The binder covers a patch of a bacterial MazG-type NTP pyrophosphohydrolase domain protein where one helix ends, a short charged loop follows and another helix begins.

Target sequence: MSNIYEDAVEKFGKDHQLLVTAEELSEAAVKIIQLVNRKRDVEDELIEELADCIIMLRQCKVIYGAELDAAVDRKLKKVAGHVYGS

Starting antibody Fv: VH: QVQLVQSGAEVKKPGASVKVSCKASGYDDDSLDYNWVRQAPGQGLEWMGWIFPSIGIANYAQKVQGRVTMTADTSTSTAYMDLRSLRSDDTAVYYCARLTYVEDDGYYLVLGVWGQGTTVTVSS VL: DIVMTQTPLSLSVTPGQPASISCKSSQSVVNKKGYNFLYWYLQKPGQPPQLLIYEASNRFSGVPDRFSGSGSGTDFTLKISRVEAEDVGIYYCMQGYEEPETFGQGTKVEIK

The two are predicted to dock like this:
């Protein structure tokens, strides 16, 4: 039994879901800038946009698989260096 | 102290495009938005949108959505506003304005620095 | 869109006398944290707008203390305690609460 993310990529296609991902990332970015720089009451809306981003990024994980996982592991080691100073 | 210097006046025909530049001098912070505001002759001020220069994300007023592109080049501290498919009612002075802090450790950002304005005239 | 309505649209003042400008918004411009996203600008003849007041009542850097702002929610006032010749120009209120950010029609202040 496939999961919802696999089913969505299969139904709508890789290129379409990548473009939807670009839309959701852009919408979240606008909300973050509105929240931080313009002090707008958009926290609830930002949470909704971030949820959309997470859902779409999980579909990106379906598309790219182990290659994406390996990249995340490499990036986390770099982040740990900055956070812990080692 | 940031100062904003805009490109010179432009005369265009209907259907053309115009690209106005806004160069920041002095201390420049790529996390502070550039805003564009225009003023038609004898009229009030109309906000057009903003560009967040660090990652090039912009948000536009719906009235100009689809005809405007705002960009920034952080290596030259310059913002651009490109308005396409010009109409006679786009004749205006176009201002760039920059978010600035109001206190040393301030929470508040305001449009505290404005460029000198760029006159764009659209006529046949 | 939030409509900003200024009154009066024109004001002729004897030097040294007070001036008062009203700005009313079609809806509240106060966020959940209590910030008034209401700003006052002066556009002197031939110049870009310059910020006078932010968050309804705070003077921007370098603005003389004869300028004061008041109000909250939808009803705001700019006062000039003693108008000077350098105060001539068009005054705009602006809301930054939501996009599109919008300006009032302007109030032209002249010396008579």
């Amino acid at each position: 039994m496939s999961n919802i993310y696999e089913d969505a990529v299969e139904k709508f296609g890789k290129d379409h879901q990548l473009l939807v991902t670009a839309e959701e990332l852009s919408e979240a970015a606008v909300k973050i800038i509105q929240l931080v720089n313009r002090k707008r009451d958009v926290e609830d809306e930002l949470i909704e946009e971030l949820a959309d981003c997470i859902i779409m990024l999980r579909q990106c994980k379906v598309i790219y698989g182990a290659e994406l996982d390996a990249a995340v592991d490499r990036k986390l080691k770099k982040v740990a260096g900055h956070v812990y100073g080692s | 102290q940031v100062q904003l210097v805009q490109s010179g006046a432009e005369v265009k025909k209907p259907g053309a495009s115009v690209k106005v530049s806004c160069k920041a001098s002095g201390y420049d912070d790529d996390s502070l938005d550039y805003n564009w505001v225009r003023q038609a002759p004898g009229q009030g001020l109309e906000w057009m949108g903003w560009i967040f220069p660090s990652i090039g994300i912009a948000n536009y007023a719906q009235k100009v959505q689809g005809r405007v592109t705002m960009t920034a080049d952080t290596s030259t501290s310059t913002a651009y506003m490109d308005l396409r498919s010009l109409r006679s009612d786009d004749t205006a002075v176009y201002y760039c304005a920059r978010l600035t802090y109001v206190e040393d450790d301030g929470y508040y950002l305001v449009l505290g620095v404005w460029g000198q304005g760029t006159t764009v005239t659209v006529s046949s | 869109d939030i409509v900003m309505t200024q009154t009066p649209l024109s004001l002729s003042v004897t030097p040294g006398q007070p001036a008062s400008i009203s700005c009313k918004s079609s809806q509240s411009v106060v966020n959940k944290k209590g910030y008034n996203f209401l700003y006052w600008y002066l556009q002197k003849p031939g110049q870009p707008p310059q910020l006078l007041i932010y968050e309804a009542s705070n003077r921007f850097s370098g603005v003389p203390d004869r300028f004061s702002g008041s109000g909250s929610g939808t009803d705001f006032t700019l006062k000039i305690s003693r108008v000077e010749a350098e105060d001539v120009g068009i005054y705009y209120c602006m809301q930054g609460y939501e996009e599109p950010e919008t300006f009032g029609q302007g109030t032209k202040v002249e010396i008579k």

No binder here was made or tested, and all structures and outcomes are computed predictions. Numbering is sequential along each chain; binder residues are marked heavy or light, and unmarked residues are the target's. Each variant was built on the best design so far, called the template.

Initially, heavy CDR-H2 covered the target's Val30 and Ile33, while CDR-H1 and CDR-H3 surrounded Asn37, Arg38 and Lys39. Light CDR-L1 met Lys39 and Asp41, and CDR-L3 engaged Gln34, Arg38 and Arg40.

After heavy W50R with light F37Y, the predicted affinity was much lower. Heavy Trp50 had rested against Val30, Ile33 and Arg38, and light Phe37 against Lys39. No reliable pose emerged. Arginine would plausibly cover the nonpolar patch poorly and repel Arg38.

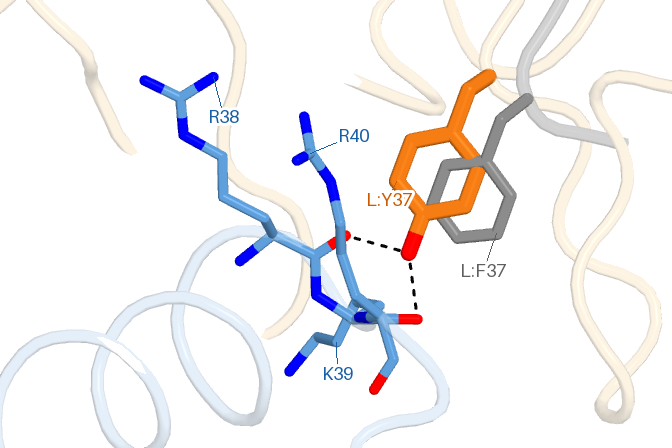
Light F37Y beside target Arg38, Lys39 and Arg40, with the old side chain gray, the new orange and target residues blue. Only one of the repeated predictions is pictured each time, with dashes for its possible hydrogen bonds; the text counts only contacts that most of the models share.

Heavy D33Q/W50E appeared to impair modelled binding severely. Heavy Asp33 had hydrogen-bonded to Asn37 and paired with Arg38. The variant could not be placed with confidence, but losing both that charge and the aromatic cover of heavy Trp50 was a likely cause.

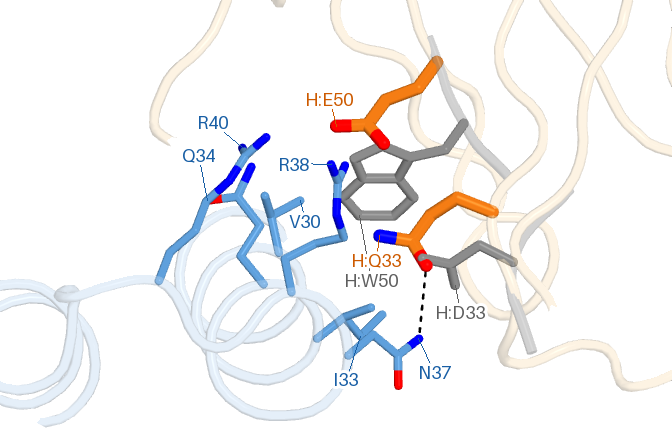
Heavy D33Q/W50E with target Val30, Ile33, Asn37 and Arg38.

The outcome of heavy L109S with light N31Y was a predicted loss of engagement. Heavy Leu109 in CDR-H3 had leaned on Asn37, whereas light Asn31 in CDR-L1 only grazed Lys39 and Asp41. Without a dependable pose, the loss remained unexplained.

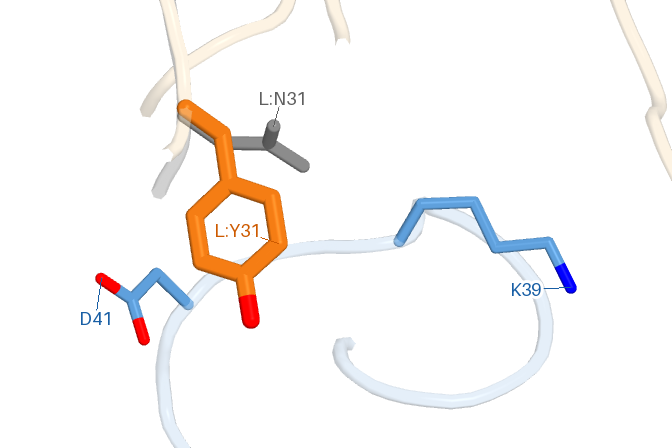
Light N31Y near target Lys39 and Asp41.

With heavy I57V and light Y97F, the computed association seemed to hold. In CDR-H2, heavy Val57 kept the Ile33 contact and also met Ala29 and Val30. In CDR-L3, light Phe97 lacked the tyrosine's backbone hydrogen bond with Arg40. The effects may have been small or offsetting.

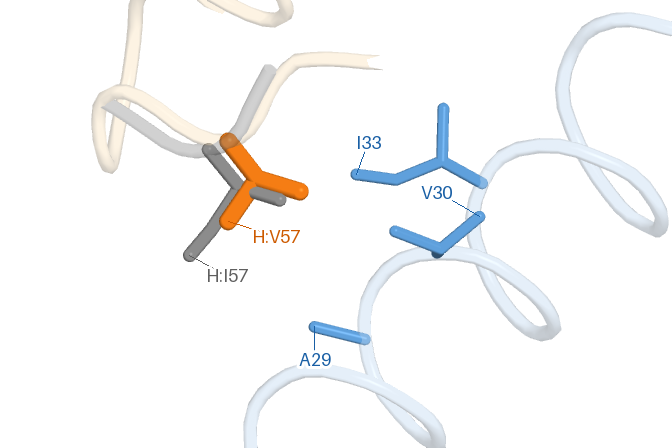
Heavy I57V with target Ala29, Val30 and Ile33.

In the model, heavy L109Y with light Y97F/E99D looked like a downgrade. Heavy Tyr109 still lay against Asn37, and light Phe97 again lost the Arg40 bond. Light Asp99 kept the glutamate's hydrogen bond to Gln34 and salt bridge to Arg40 but no longer packed against that arginine, so the shorter side chain may have contributed.

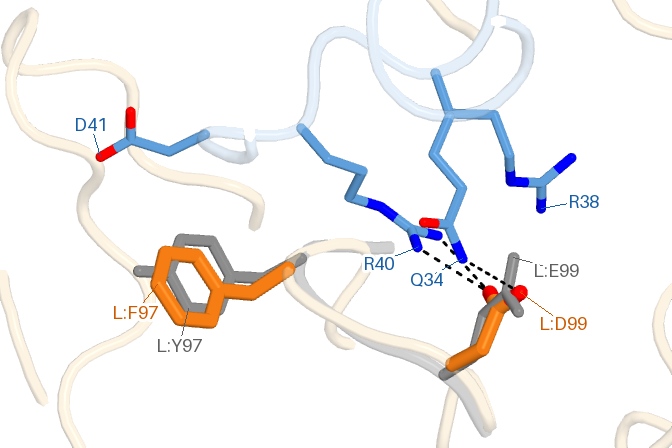
Light Y97F/E99D with target Gln34, Arg40 and Asp41.

The heavy Y34R/I57V variant was predicted to perform like the template. Neither residue at heavy 34, in CDR-H1, made lasting contact with the target. Heavy Val57 touched Ala29 and Ile33, again suggesting that either branched hydrocarbon suited this helix face.

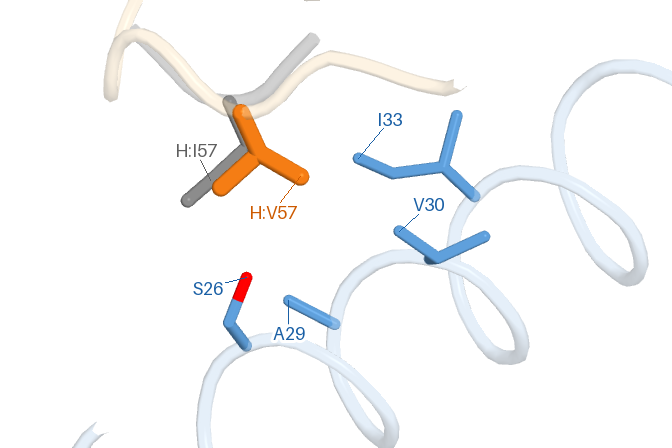
Heavy I57V beside target Ser26, Ala29, Val30 and Ile33.

After light K32Y, the expected affinity was about the same. This CDR-L1 residue stayed against Asp41 but lost its backbone hydrogen bond there, and heavy Leu99 lost contact with Asn37. Those interactions were apparently dispensable or compensated.

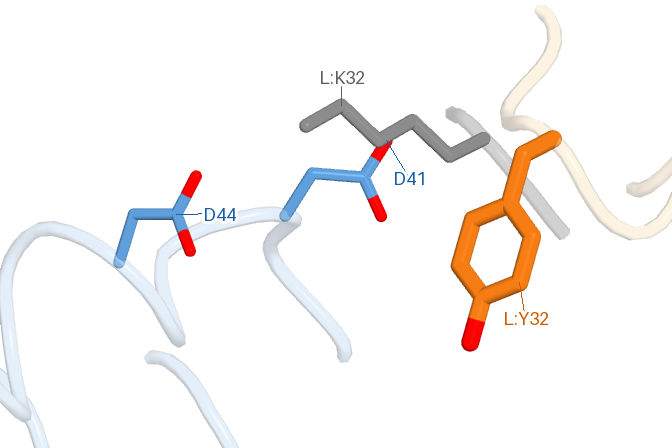
Light K32Y near target Asp41 and Asp44.

Heavy F52W with light Y97W appeared to weaken predicted binding. Heavy Phe52 in CDR-H2 had covered Ile33, and light Tyr97 had bonded with Arg40. The larger rings may have crowded either site, though no trustworthy pose was available to show it.

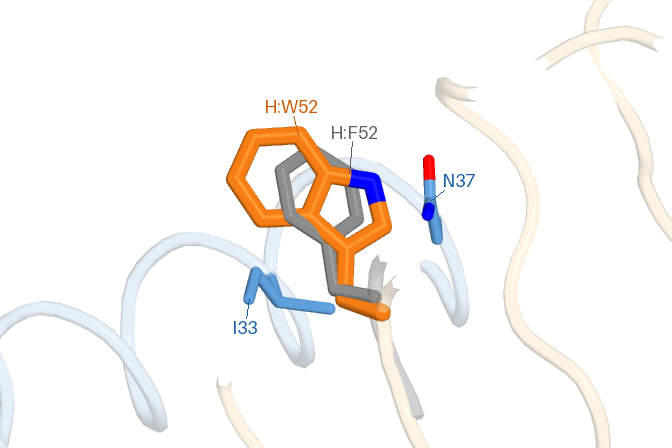
Heavy F52W with target Ile33 and Asn37.

The outcome of heavy Y101P with light F37Y was an improvement in computed engagement, and this variant became the template. Where light Phe37 had simply rested on Lys39, the tyrosine hydrogen-bonded to the backbone of Arg38 and Lys39 and lay against Arg38. A hydroxyl suits exposed backbone at a helix end. Heavy 101 had no steady contact before or after, but proline might have helped by stiffening CDR-H3.

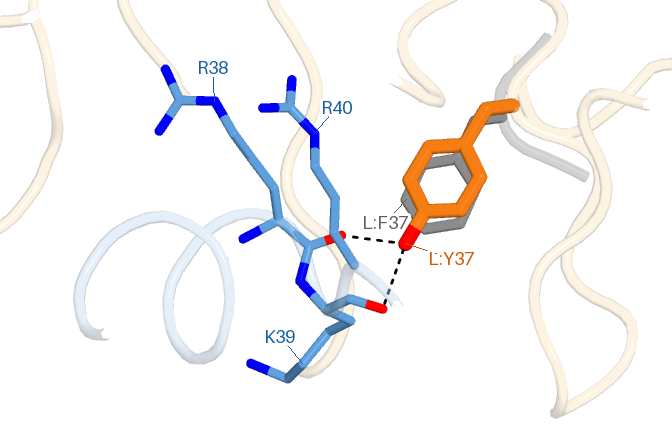
Light F37Y with target Arg38, Lys39 and Arg40.

With heavy F52D/N59D and light Y97R, the modelled association seemed to deteriorate sharply. Heavy Phe52 and heavy Asn59 had covered Ile33 and Val30, and light Tyr97 had hydrogen-bonded to Asp41 in this template. The new pose was uncertain, but burying carboxylates against nonpolar side chains was probably costly.

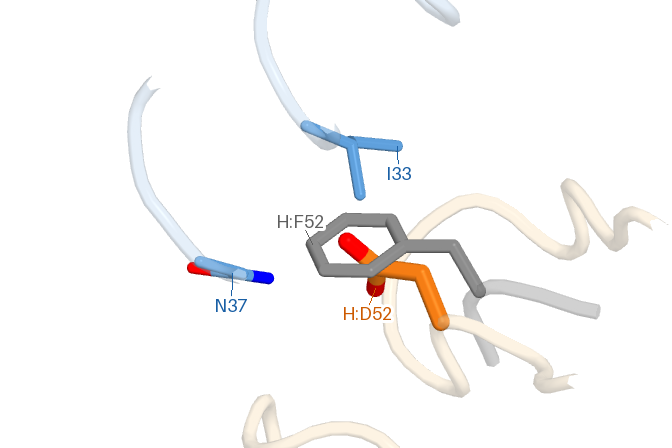
Heavy F52D with target Ile33 and Asn37.

Light E101D alone looked like a step down in the prediction. Light Glu101 in CDR-L3 had bridged Arg38 and Arg40, whereas the shorter aspartate reached only Arg38. Heavy Asp33 also lost its Arg38 salt bridge, and a regained backbone bond between light Tyr97 and Arg40 evidently did not compensate.

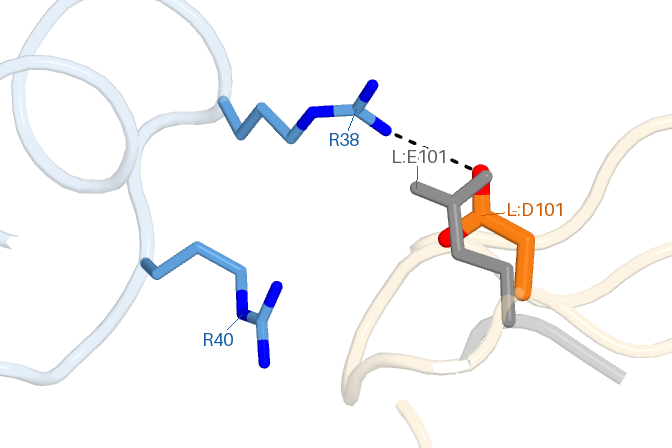
Light E101D beside target Arg38 and Arg40.

Heavy L109G with light N58K/E101D was predicted to outperform the template, and replaced it. Heavy Gly109 traded leucine's packing for a main-chain hydrogen bond with the Asn37 backbone, and light Asp101 now reached both arginines. Light 58, in CDR-L2, stayed out of steady contact. Heavy Asp33 exchanged its Arg38 bridge for packing and a backbone bond with Asn37, and heavy Glu103 paired with Lys39, while heavy Ile57 left Ala29 and heavy Tyr107 lost a bond with Lys39. Removing the leucine may have let the interface resettle, although no variant isolated that mutation.

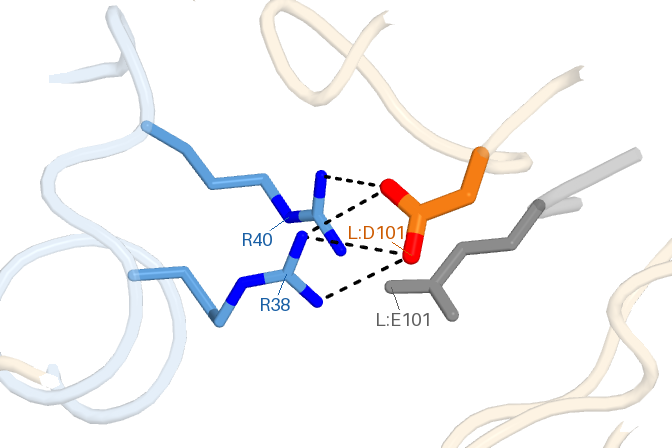
Light E101D with target Arg38 and Arg40.

After heavy D33T, the predicted affinity was higher, and the mutation was carried forward. Threonine kept the backbone bond with Asn37 but not the packing, while heavy Ile57 lost Ile33 and heavy Glu103 lost Lys39. These contacts did not explain the gain. Possibly a small neutral residue was easier to bury than an aspartate already deprived of its salt bridge.

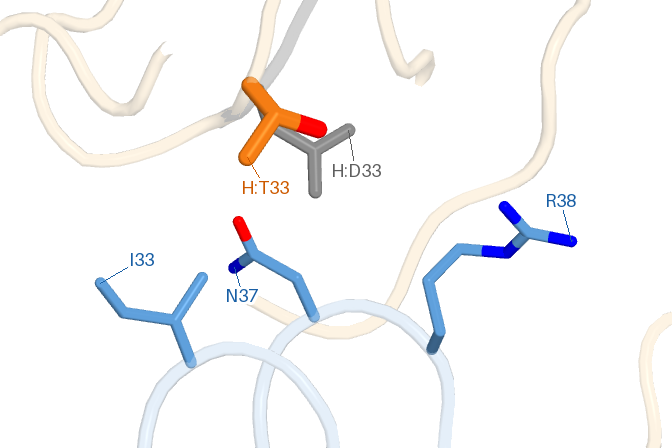
Heavy D33T with target Ile33, Asn37 and Arg38.

Light Y35D/Y37F/E98D appeared to have little effect on computed binding, and the template stood. Light Asp35 gave up the tyrosine's contact with Lys39. Light Phe37 still touched Lys39 but lost the bond to its backbone and the packing against Arg40, and light 98 remained peripheral. This tolerance cautioned against crediting the earlier gain to the light Tyr37 hydroxyl alone.

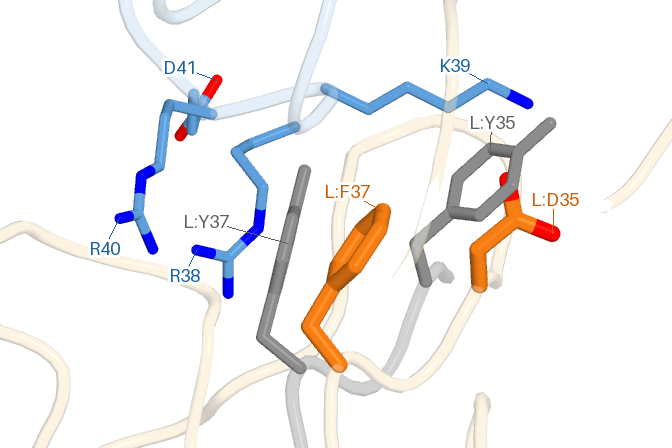
Light Y35D/Y37F near target Arg38, Lys39, Arg40 and Asp41.

When modelled, light N31T looked like a downgrade. Threonine lay against Asp41 as asparagine had, but light Tyr35 lost Lys39, light Tyr37 lost Arg40 and light Tyr97 lost its hydrogen bond to Asp41. The branched side chain may have unsettled its neighbours, outweighing new bonds from heavy Glu103 to Lys39 and light Lys32 to Asp41.

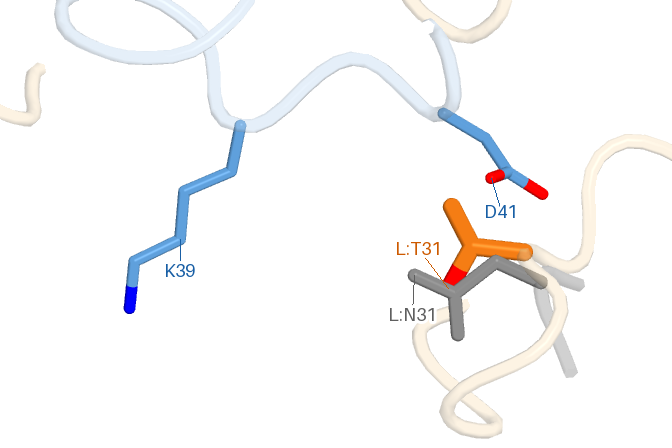
Light N31T with target Lys39 and Asp41.

Heavy L32T/T33L was predicted to underperform the template by a wide margin. Heavy 32 only brushed Asn37 in either form. Heavy Leu33 pressed against Ile33, Asn37 and Arg38 but lost the backbone bond with Asn37. Light Gly96 lost its Arg40 bond, light Tyr97 shifted from Asp41 to Arg40, and light Glu99 gained a bridge to Arg38, suggesting that the added bulk displaced the target.

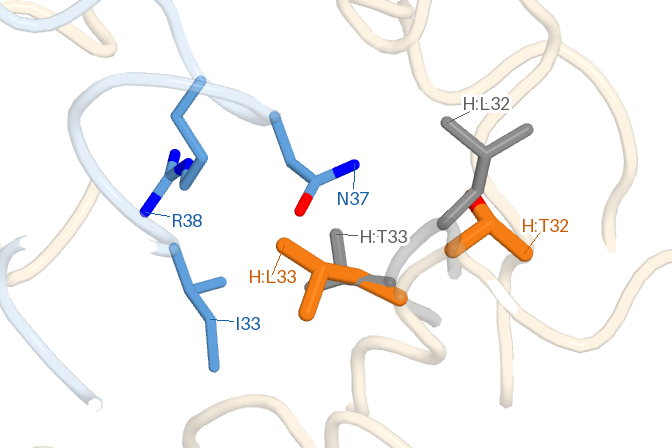
Heavy L32T/T33L with target Ile33, Asn37 and Arg38.

After heavy S31R with light Y97K, the computed affinity was higher, giving a new template. Heavy Arg31 in CDR-H1 preserved serine's backbone bond with Asn37. Light Lys97 stayed against Asp41, replacing tyrosine's hydrogen bond with a salt bridge and a bond between the backbones, and light Lys33 gained a bridge to Glu43. Better charge matching along this acidic stretch was the likeliest explanation, though neither mutation was tried alone.

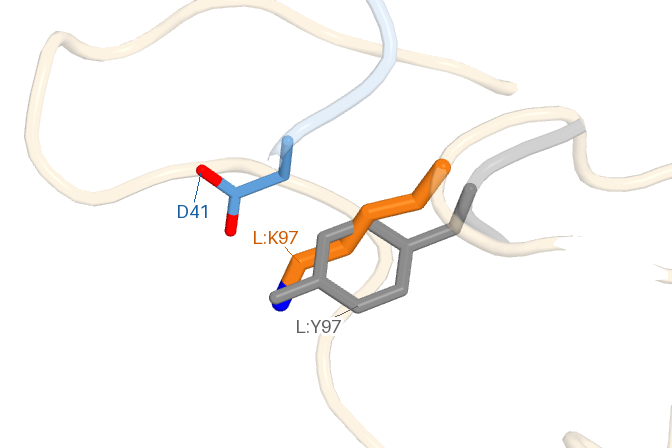
Light Y97K beside target Asp41.

Heavy T33V with light Y35S/D101Y appeared to impair predicted binding greatly. Heavy Thr33 had bonded with Asn37, light Tyr35 had covered Lys39, and light Asp101 had paired with Arg38 and Arg40. The pose was unresolved, but replacing that carboxylate with a bulky neutral ring was a plausible cause.

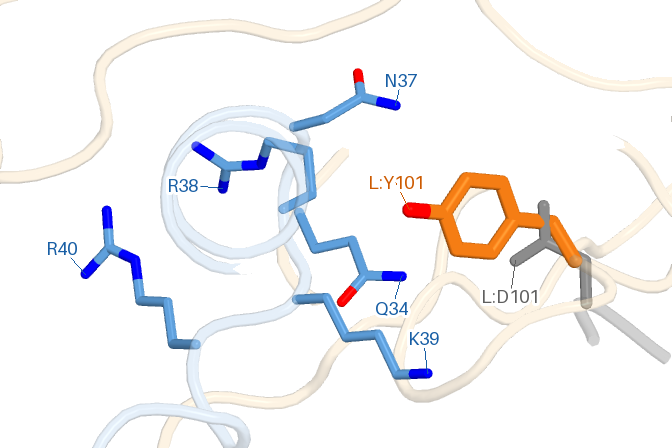
Light D101Y with target Gln34 and Asn37 through Arg40.

The best design therefore carried heavy S31R/D33T/Y101P/L109G and light F37Y/N58K/Y97K/E101D. Its interface was modelled with confidence, and its predicted binding was far better than that of the starting Fv.

Final sequence: VH: QVQLVQSGAEVKKPGASVKVSCKASGYDDDRLTYNWVRQAPGQGLEWMGWIFPSIGIANYAQKVQGRVTMTADTSTSTAYMDLRSLRSDDTAVYYCARLTPVEDDGYYGVLGVWGQGTTVTVSS VL: DIVMTQTPLSLSVTPGQPASISCKSSQSVVNKKGYNYLYWYLQKPGQPPQLLIYEASKRFSGVPDRFSGSGSGTDFTLKISRVEAEDVGIYYCMQGKEEPDTFGQGTKVEIK

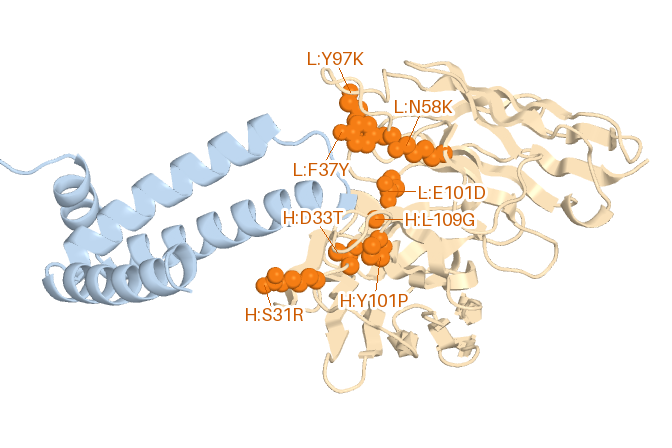
The final complex, with the target pale blue, the binder pale orange and side chains that differ from the start as orange spheres.

Against this target, the predictions favored aromatic cover for Val30 and Ile33, supplied by heavy Trp50 and heavy Phe52. Around Asn37 they favored small residues and backbone hydrogen bonds, with threonine at heavy 33 and, as part of a combination, glycine at heavy 109. Arg38 and Arg40 were best met by carboxylates at light 99 and 101, with glutamate retained at the former and the suitable length at the latter depending on its surroundings. Lys39 accepted either phenylalanine or tyrosine at light 37, while Asp41, Glu43 and Asp44 paired with lysines at light 97, 33 and 32, respectively.

The predictions disfavored replacing light Asn31. On the weaker evidence of combined mutations, they also argued against charges at heavy 50 or 52, larger side chains at heavy 33, and removal of the acid at light 101.